The target is a DNA-binding response regulator from the Terrabacteria group.

Target sequence: MGDTVIRVLLNVSSPALRAGLSALLASDDEIRVINPSPEDIDEADVVLTSASYASSPTDEAGVPPSAGILFLSDDPLNVREMRRAHRAWGVLPTDASAEELTAAVHALSQGLIVGTAALLFESEDEPLERGPLTERESEVLGLLAKGLANKQIAAALGISEHTVKFHVSSIYTKLNVTNRAEAVSEGLRGGWIAL

Starting binder: MSRFEDLDFTEIDLPSDDGKRFRLVADRGDNIVAFFLGGSGSRVIVIFGPFDPDDLDEAFDALERFVERMFPDNAPAVEELRRRFR

In silico complex, binder last:
């Protein structure tokens, strides 16, 4: 069934590494390694690169904007920078097995982010994750500051109460607070909301 | 500690066909975090997808397609996770 194959471009400089990766990926008949040629590069679903994270995960010439990028790296990635790239991405250690490589390729073809815990999360051991609030989170925080309950916020925004609870939890994490009063106080102090 | 200590997690232990233990974990924030804890001879593969908090169905559909493809015996865990996030 399924005539769809996942086309993988190997963006690695070593011919020996390319040959080894091609052999490992050949274990999955739904994956096809394509040649790095101008005619084929726009067909890649996944680009596998040995470039370090220090290189931006943004589009480079010859990489399709919709392609997922799989980094082979023993250094952790900066998750915050990678999320801003607006594409599927992943990281595996350089000694990844065929099973790990094929699972990562399949995950990226579905738009998922993939990797090992050590490589994905070690860069976040230093600071608390403090991202900017999204537009929706700012709206929710504003309504919290006006004293609305989660049910009332849901009605005001035309969303489910369950969705409001997710936004509230994200706000608490991003502001590094544990309750509503702290969130409103931090939102006012930090300029996220105004009375 | 990581930022995950302050987040609600939903954990679903997945059965395995060789005694390996798999775990699907989801973050309630802006992301779904999926962890697969392999048994002997396999490393853990952490899978998390970007998702829009206002369109969780797309994220769960992607996760379901991946799990059905790579771990078909574990597909019911994705539907359980989706139900917990409703």
């Amino acid at each position: 069934m399924g005539d769809t194959v996942i086309r993988v471009l190997l963006n690695v400089s070593s011919p020996a590494l390319r040959a080894g990766l091609s052999a490992l990926l050949a274990s999955d008949d739904e994956i096809r390694v394509i040649n790095p040629s101008p005619e084929d590069i726009d067909e890649a679903d996944v680009v596998l690169t040995s470039a370090s994270y220090a290189s931006s995960p943004t589009d480079e010439a010859g990489v399709p904007p919709s392609a997922g990028i799989l980094f082979l790296s023993d250094d952790p990635l900066n998750v915050r920078e990678m999320r801003r790239a607006h594409r599927a991405w992943g990281v595996l250690p350089t000694d990844a097995s065929a099973e790990e490589l094929t699972a990562a390729v399949h995950a990226l073809s579905q738009g998922l982010i993939v990797g090992t815990a050590a490589l994905l999360f070690e860069s976040e051991d230093e600071p608390l994750e403090r991202g900017p609030l999204t537009e929706r989170e700012s709206e929710v925080l504003g309504l919290l500051a006006k004293g609305l309950a989660n049910k009332q916020i849901a009605a005001a925004l035309g969303i489910s109460e369950h969705t409001v609870k997710f936004h509230v939890s994200s706000i608490y994490t991003k502001l590094n607070v544990t309750n509503r009063a702290e969130a409103v106080s931090e939102g006012l102090r930090g300029g996220w909301i105004a009375l | 500690m990581s930022r995950f200590e302050d987040l609600d997690f939903t954990e679903i232990d997945l059965p395995s066909d060789d005694g390996k233990r798999f775990r699907l974990v989801a973050d309630r924030g802006d992301n779904i975090v999926a962890f697969f804890l392999g048994g002997s001879g396999s490393r853990v593969i952490v899978i998390f997808g970007p998702f829009d908090p206002d369109d969780l169905d797309e994220a769960f559909d992607a996760l379901e397609r991946f799990v059905e493809r790579m771990f078909p015996d574990n597909a019911p865990a994705v539907e359980e996770l989706r139900r917990r996030f409703r």

All structures and outcomes here are computational predictions, not measurements.

## Asp8 and Phe48

With the binder's Asp8 swapped to Asn and Phe48 to Glu, predicted recognition of the target was poorer. Phe48, on the binder's fourth strand, had packed against the target's Trp89, Ile113 and Leu120, while Asp8 sat in a loop with no lasting contact. The variant could not be placed reliably, so the starting design remained the template.

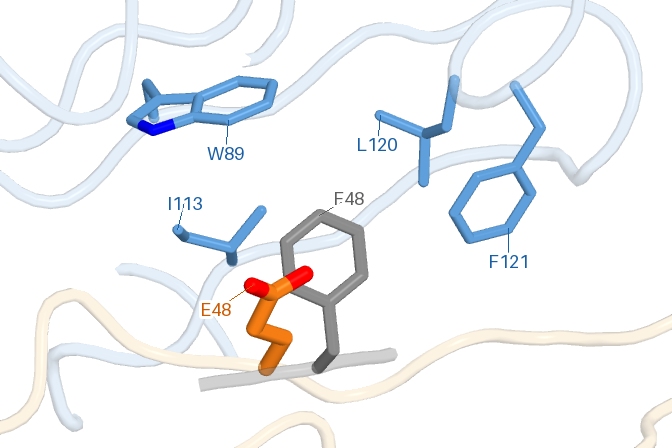
Phe48 to Glu near the target's Trp89, Ile113 and Leu120, with the old side chain gray, the new one orange and target residues blue. In every panel, a dashed line is a polar contact in that particular model; the text goes by what most predictions agree on, which may be fewer bonds.

## Asp6, Ala34 and Phe48

With Asp6 to Ser, Ala34 to Arg and Phe48 to Glu, the modelled binder held the target more firmly. Glu48 kept the backbone hydrogen bond and packing with the target's Ile113 but gave up Trp89 and Leu120. The other swaps made no steady contact, and the binder shifted. These contacts did not explain the gain, though an aromatic ring at 48 was evidently dispensable. This became the template.

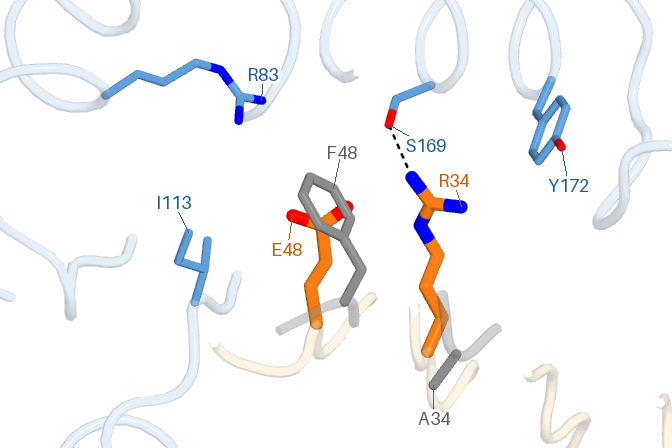
Phe48 to Glu and Ala34 to Arg, with the target's Arg83, Ile113, Ser169 and Tyr172.

## Ser6, Phe9 and Arg43

When Ser6 to Asp, Phe9 to Pro and Arg43 to Pro were applied, predicted binding went down. Only Arg43 had engaged the target, reaching from a loop to form salt bridges with Asp95 and Glu100. Proline, short and uncharged, merely grazed Glu100, a plausible reason for the drop. The template stood.

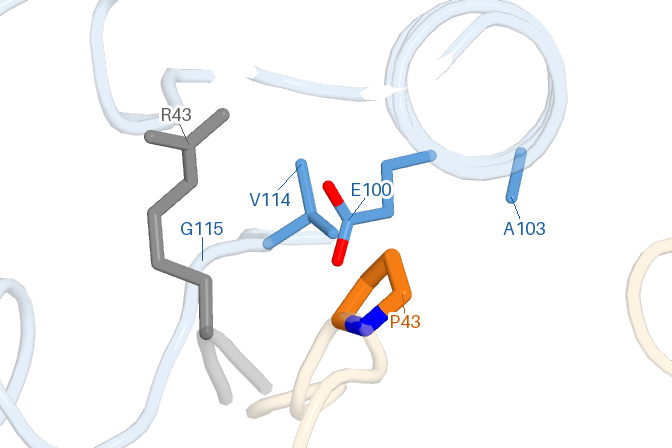
Arg43 to Pro, with the target's Glu100, Ala103, Val114 and Gly115.

## Arg34 and Glu48

Against the template, Arg34 to Lys and Glu48 to Leu were predicted to make a poorer binder. Neither residue at 34 held a contact. Leu48 only brushed the target's Leu112 and Ile113, and the backbone hydrogen bond to Ile113 disappeared, suggesting looser strand pairing. Both swaps were dropped.

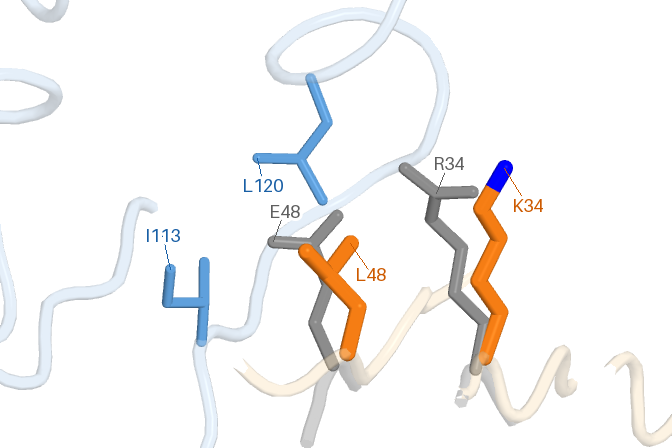
Glu48 to Leu and Arg34 to Lys, with the target's Ile113 and Leu120.

## Phe9 and Gly29

In the variant with Phe9 to Arg and Gly29 to Leu, computed recognition was better. Neither position, one on the first strand and one in a loop, touched the target steadily before or after, so any effect was probably indirect. The binder repositioned, and in this new template Glu48 formed a salt bridge with the target's Arg83 and Arg34 lay against its Phe121.

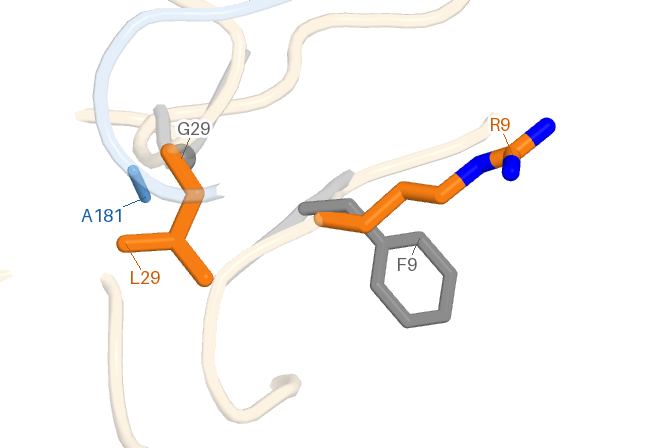
Gly29 to Leu and Phe9 to Arg, with the target's Ala181.

## Arg34, Arg43, Val46 and Ile47

Carrying Arg34 to Gln, Arg43 to Asn, Val46 to Ala and Ile47 to Val, the binder was predicted to hold the target far less firmly. Every side chain shrank. Ala46 kept its backbone bond to the target's Gly115 but lost Ala117, Leu120 and Phe121, and Val47 lost Ala107 and Val114. Gln34 left Phe121, while Asn43 traded its salt bridges for a hydrogen bond to Glu100. The losses probably added up, and the template stayed.

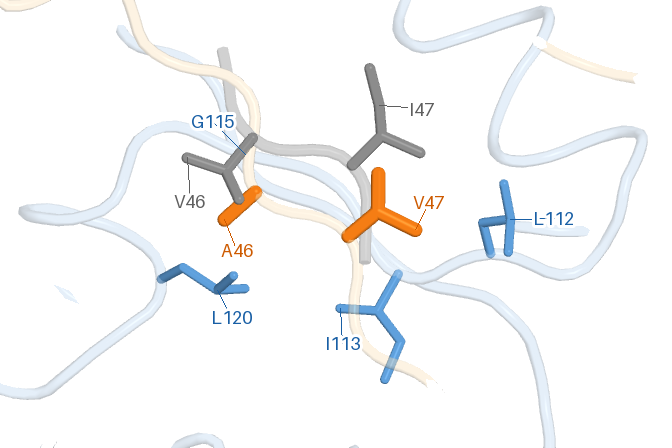
Val46 to Ala and Ile47 to Val, with the target's Leu112, Ile113, Gly115 and Leu120.

## Glu48 and Phe66

Applying Glu48 to Asp and Phe66 to Trp sent predicted binding sharply down. Asp48 preserved its predecessor's contacts. On the binder's first helix, Trp66 still packed against the target's His106, Ala107 and Leu112, and hydrogen-bonded to Ala103's backbone. However, the binder's Ile45, Ile47 and Ala62 each lost packing, so the larger ring may have nudged its neighbours away. Neither swap was kept.

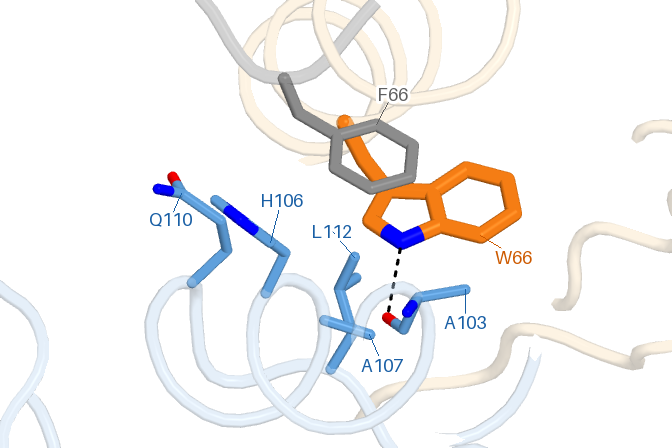
Phe66 to Trp among the target's Ala103, His106, Ala107 and Leu112.

## Leu29, Val46 and Glu48

Leu29 to Ile, Val46 to Leu and Glu48 to Ile were predicted to leave a much poorer binder. No dependable pose emerged to explain why. Isoleucine could not replace Glu48's salt bridge with the target's Arg83, and leucine may have fitted Val46's hydrophobic site badly. The template was retained.

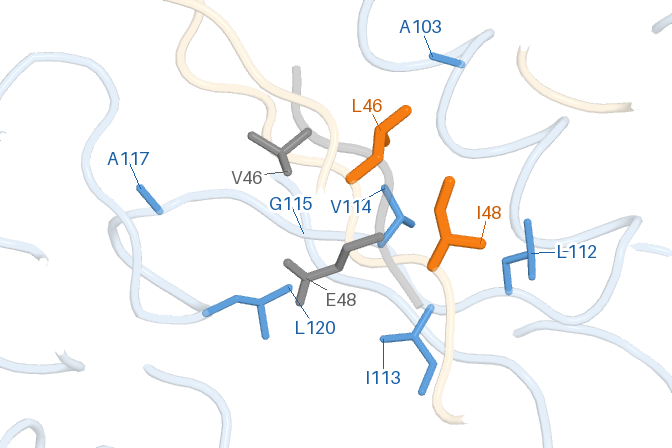
Val46 to Leu and Glu48 to Ile, with the target's Ile113, Gly115, Ala117 and Leu120.

## Arg43, Pro53, Leu63 and Arg69

In the variant with Arg43 to Tyr, Pro53 to Lys, Leu63 to Asn and Arg69 to Gln, predicted recognition was far poorer. Its placement was uncertain, but it removed the charges that had paired Arg43 with the target's Asp95 and Glu100, and the helical Arg69 with the target's Glu30. Pro53 and Leu63 had made little or no contact. The variant was set aside.

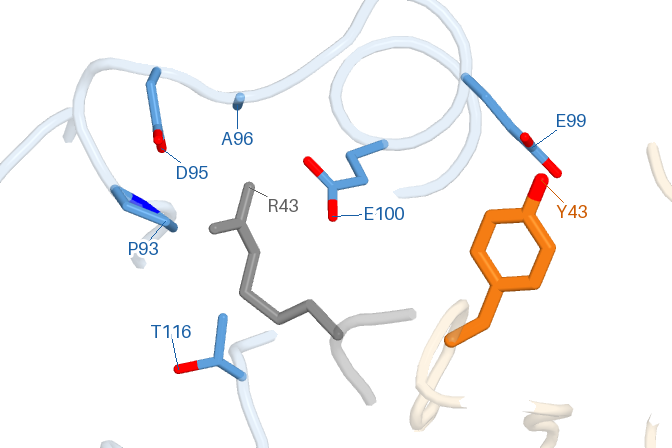
Arg43 to Tyr, with the target's Pro93, Asp95 and Glu100.

## Lys20, Asp30 and Arg43

With Lys20 to Asn, Asp30 to Arg and Arg43 to Tyr, the modelled hold was much weaker. Asn20 lost the salt bridge to the target's Glu99, and Tyr43 abandoned Asp95 and Glu100, only skimming Ala117. Arg30's new packing on the target's Leu128 apparently could not offset leaving that acidic patch. The template was unchanged.

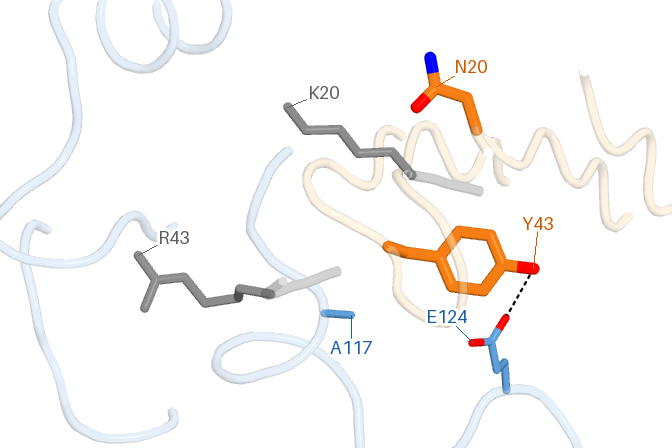
Arg43 to Tyr and Lys20 to Asn, with the target's Ala117 and Glu124.

## Leu7, Asp8, Asp30 and Ser40

When Leu7 to Arg, Asp8 to Asn, Asp30 to Glu and Ser40 to Ala were applied, predicted binding went up. None of these loop positions had held a contact before. Now Asn8 hydrogen-bonded to the backbone of the target's Thr178, and the longer Glu30 packed against its Lys165, Phe166 and Ser169. As the binder shifted, Arg9 bonded to the target's Ser169, and Glu11 and Asp13 formed salt bridges with its Arg130. This broader footprint likely explained the gain, and all four swaps entered the template.

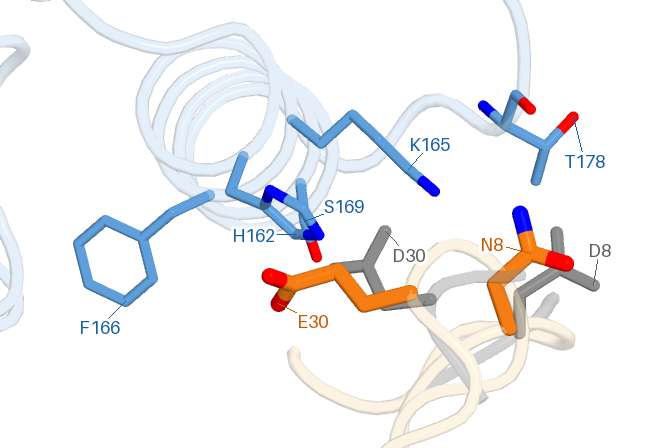
Asp30 to Glu and Asp8 to Asn, with the target's Lys165, Phe166, Ser169 and Thr178.

## Glu30 and Ile45

Against this template, Glu30 to Asp and Ile45 to Gln were predicted to give a far poorer binder. Asp30 lost its hold on the target, as did Asn8, Arg9 and Glu11. Gln45 left the target's Glu100 and Thr116 and took over the backbone bond to Gly115, suggesting that the fourth strand had slipped out of register. Both swaps were discarded.

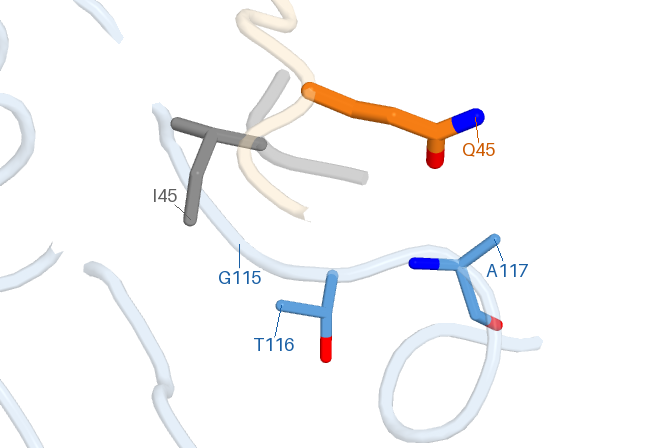
Ile45 to Gln beside the target's Gly115, Thr116 and Ala117.

## Phe4, Leu29, Arg34 and Phe36

With Phe4 to Asp, Leu29 to Met, Arg34 to Leu and Phe36 to Ala, computed recognition was much poorer. In the template, Leu29 had come to rest on the target's Val168, Ser169 and Tyr172. From the third strand, Arg34 had covered the target's Phe121 and Phe166, and Phe36 its Pro127 and Leu128. No replacement held a contact, which suggested that this largely nonpolar packing mattered. The template stood.

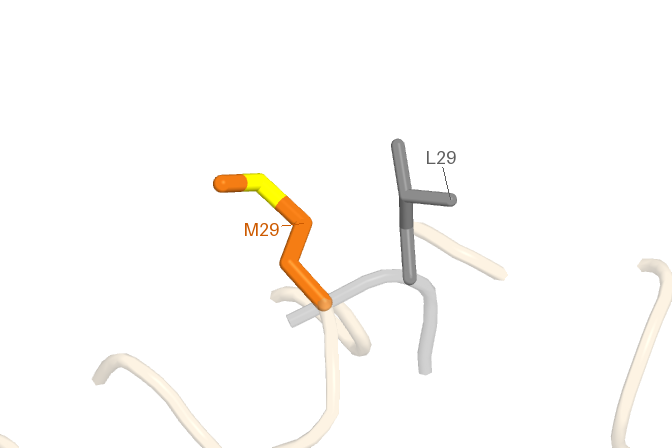
Leu29 to Met, with no target residue near enough to draw.

## Glu11, Leu29 and Ile45

Given Glu11 to Asp, Leu29 to Phe and Ile45 to Trp, the binder was predicted to grip far less firmly. Trp45 spread across the target's Leu92, Glu100, Val114 and Gly115. But Asp11 lost the target's Arg130, Phe29 found no partner, and the bonds from Asn8, Arg9 and Asp13 vanished. Local packing seemed to have come at the wider interface's expense, and nothing was carried forward.

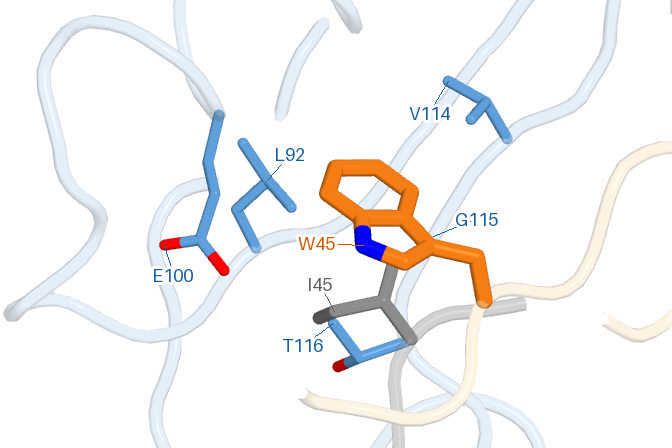
Ile45 to Trp, with the target's Leu92, Glu100, Val114 and Gly115.

## Arg23 and Glu30

Applying Arg23 to Met and Glu30 to Gln lowered predicted binding. Arg23, on the second strand, had hydrogen-bonded to the backbone of the target's Leu128, which methionine's side chain could not do. Gln30 lost its packing despite matching glutamate's length, hinting that charge mattered near the target's Lys165. Asn8, Arg9 and Glu11 also lost their bonds, so the template stayed.

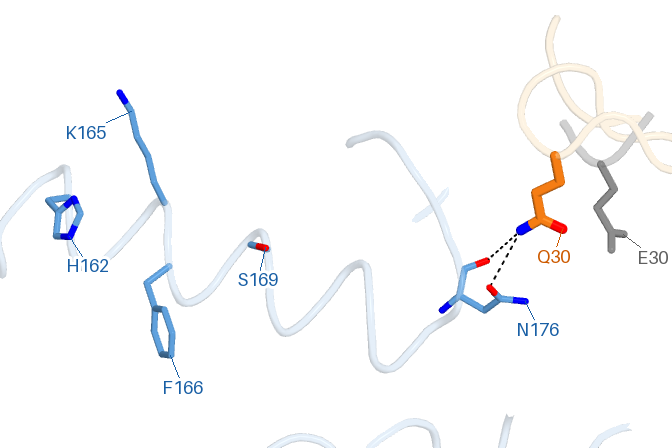
Glu30 to Gln, with the target's Lys165, Phe166 and Ser169.

## What the predictions favor

The best design was the template completed by Leu7 to Arg, Asp8 to Asn, Asp30 to Glu and Ser40 to Ala, and it was predicted to bind far better than the start.

Final binder: MSRFESRNRTEIDLPSDDGKRFRLVADRLENIVRFFLGGAGSRVIVIEGPFDPDDLDEAFDALERFVERMFPDNAPAVEELRRRFR

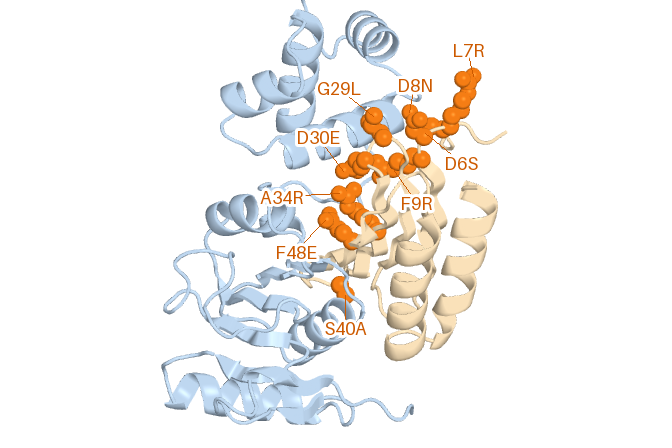
The final complex, with the target pale blue, the binder pale orange and side chains that differ from the start as orange spheres.

The predictions favored a binder strand paired with the target's Ile113 and Gly115, carrying branched hydrophobic side chains at binder positions 45 to 47 and glutamate at 48, facing the target's Arg83. Beside it, the binder's Phe66 covered the target's helix around His106, while its Lys20 and Arg43 supplied positive charge to the target's Asp95, Glu99 and Glu100.

The favored interface also extended further. The binder's Leu29, Glu30 and Arg34 packed around the target's Phe166 and Ser169, and its Phe36 lay on Pro127 and Leu128. Its Asn8, Arg9 and Arg23 offered hydrogen bonds, and its Glu11 and Asp13 met the target's Arg130.

Since swaps always came in groups, individual preferences remain inferences. Still, the predictions argued against removing Arg43's charge, resizing Val46, putting tryptophan at 45 or 66, or replacing Leu29 or Glu30, even with close chemical relatives.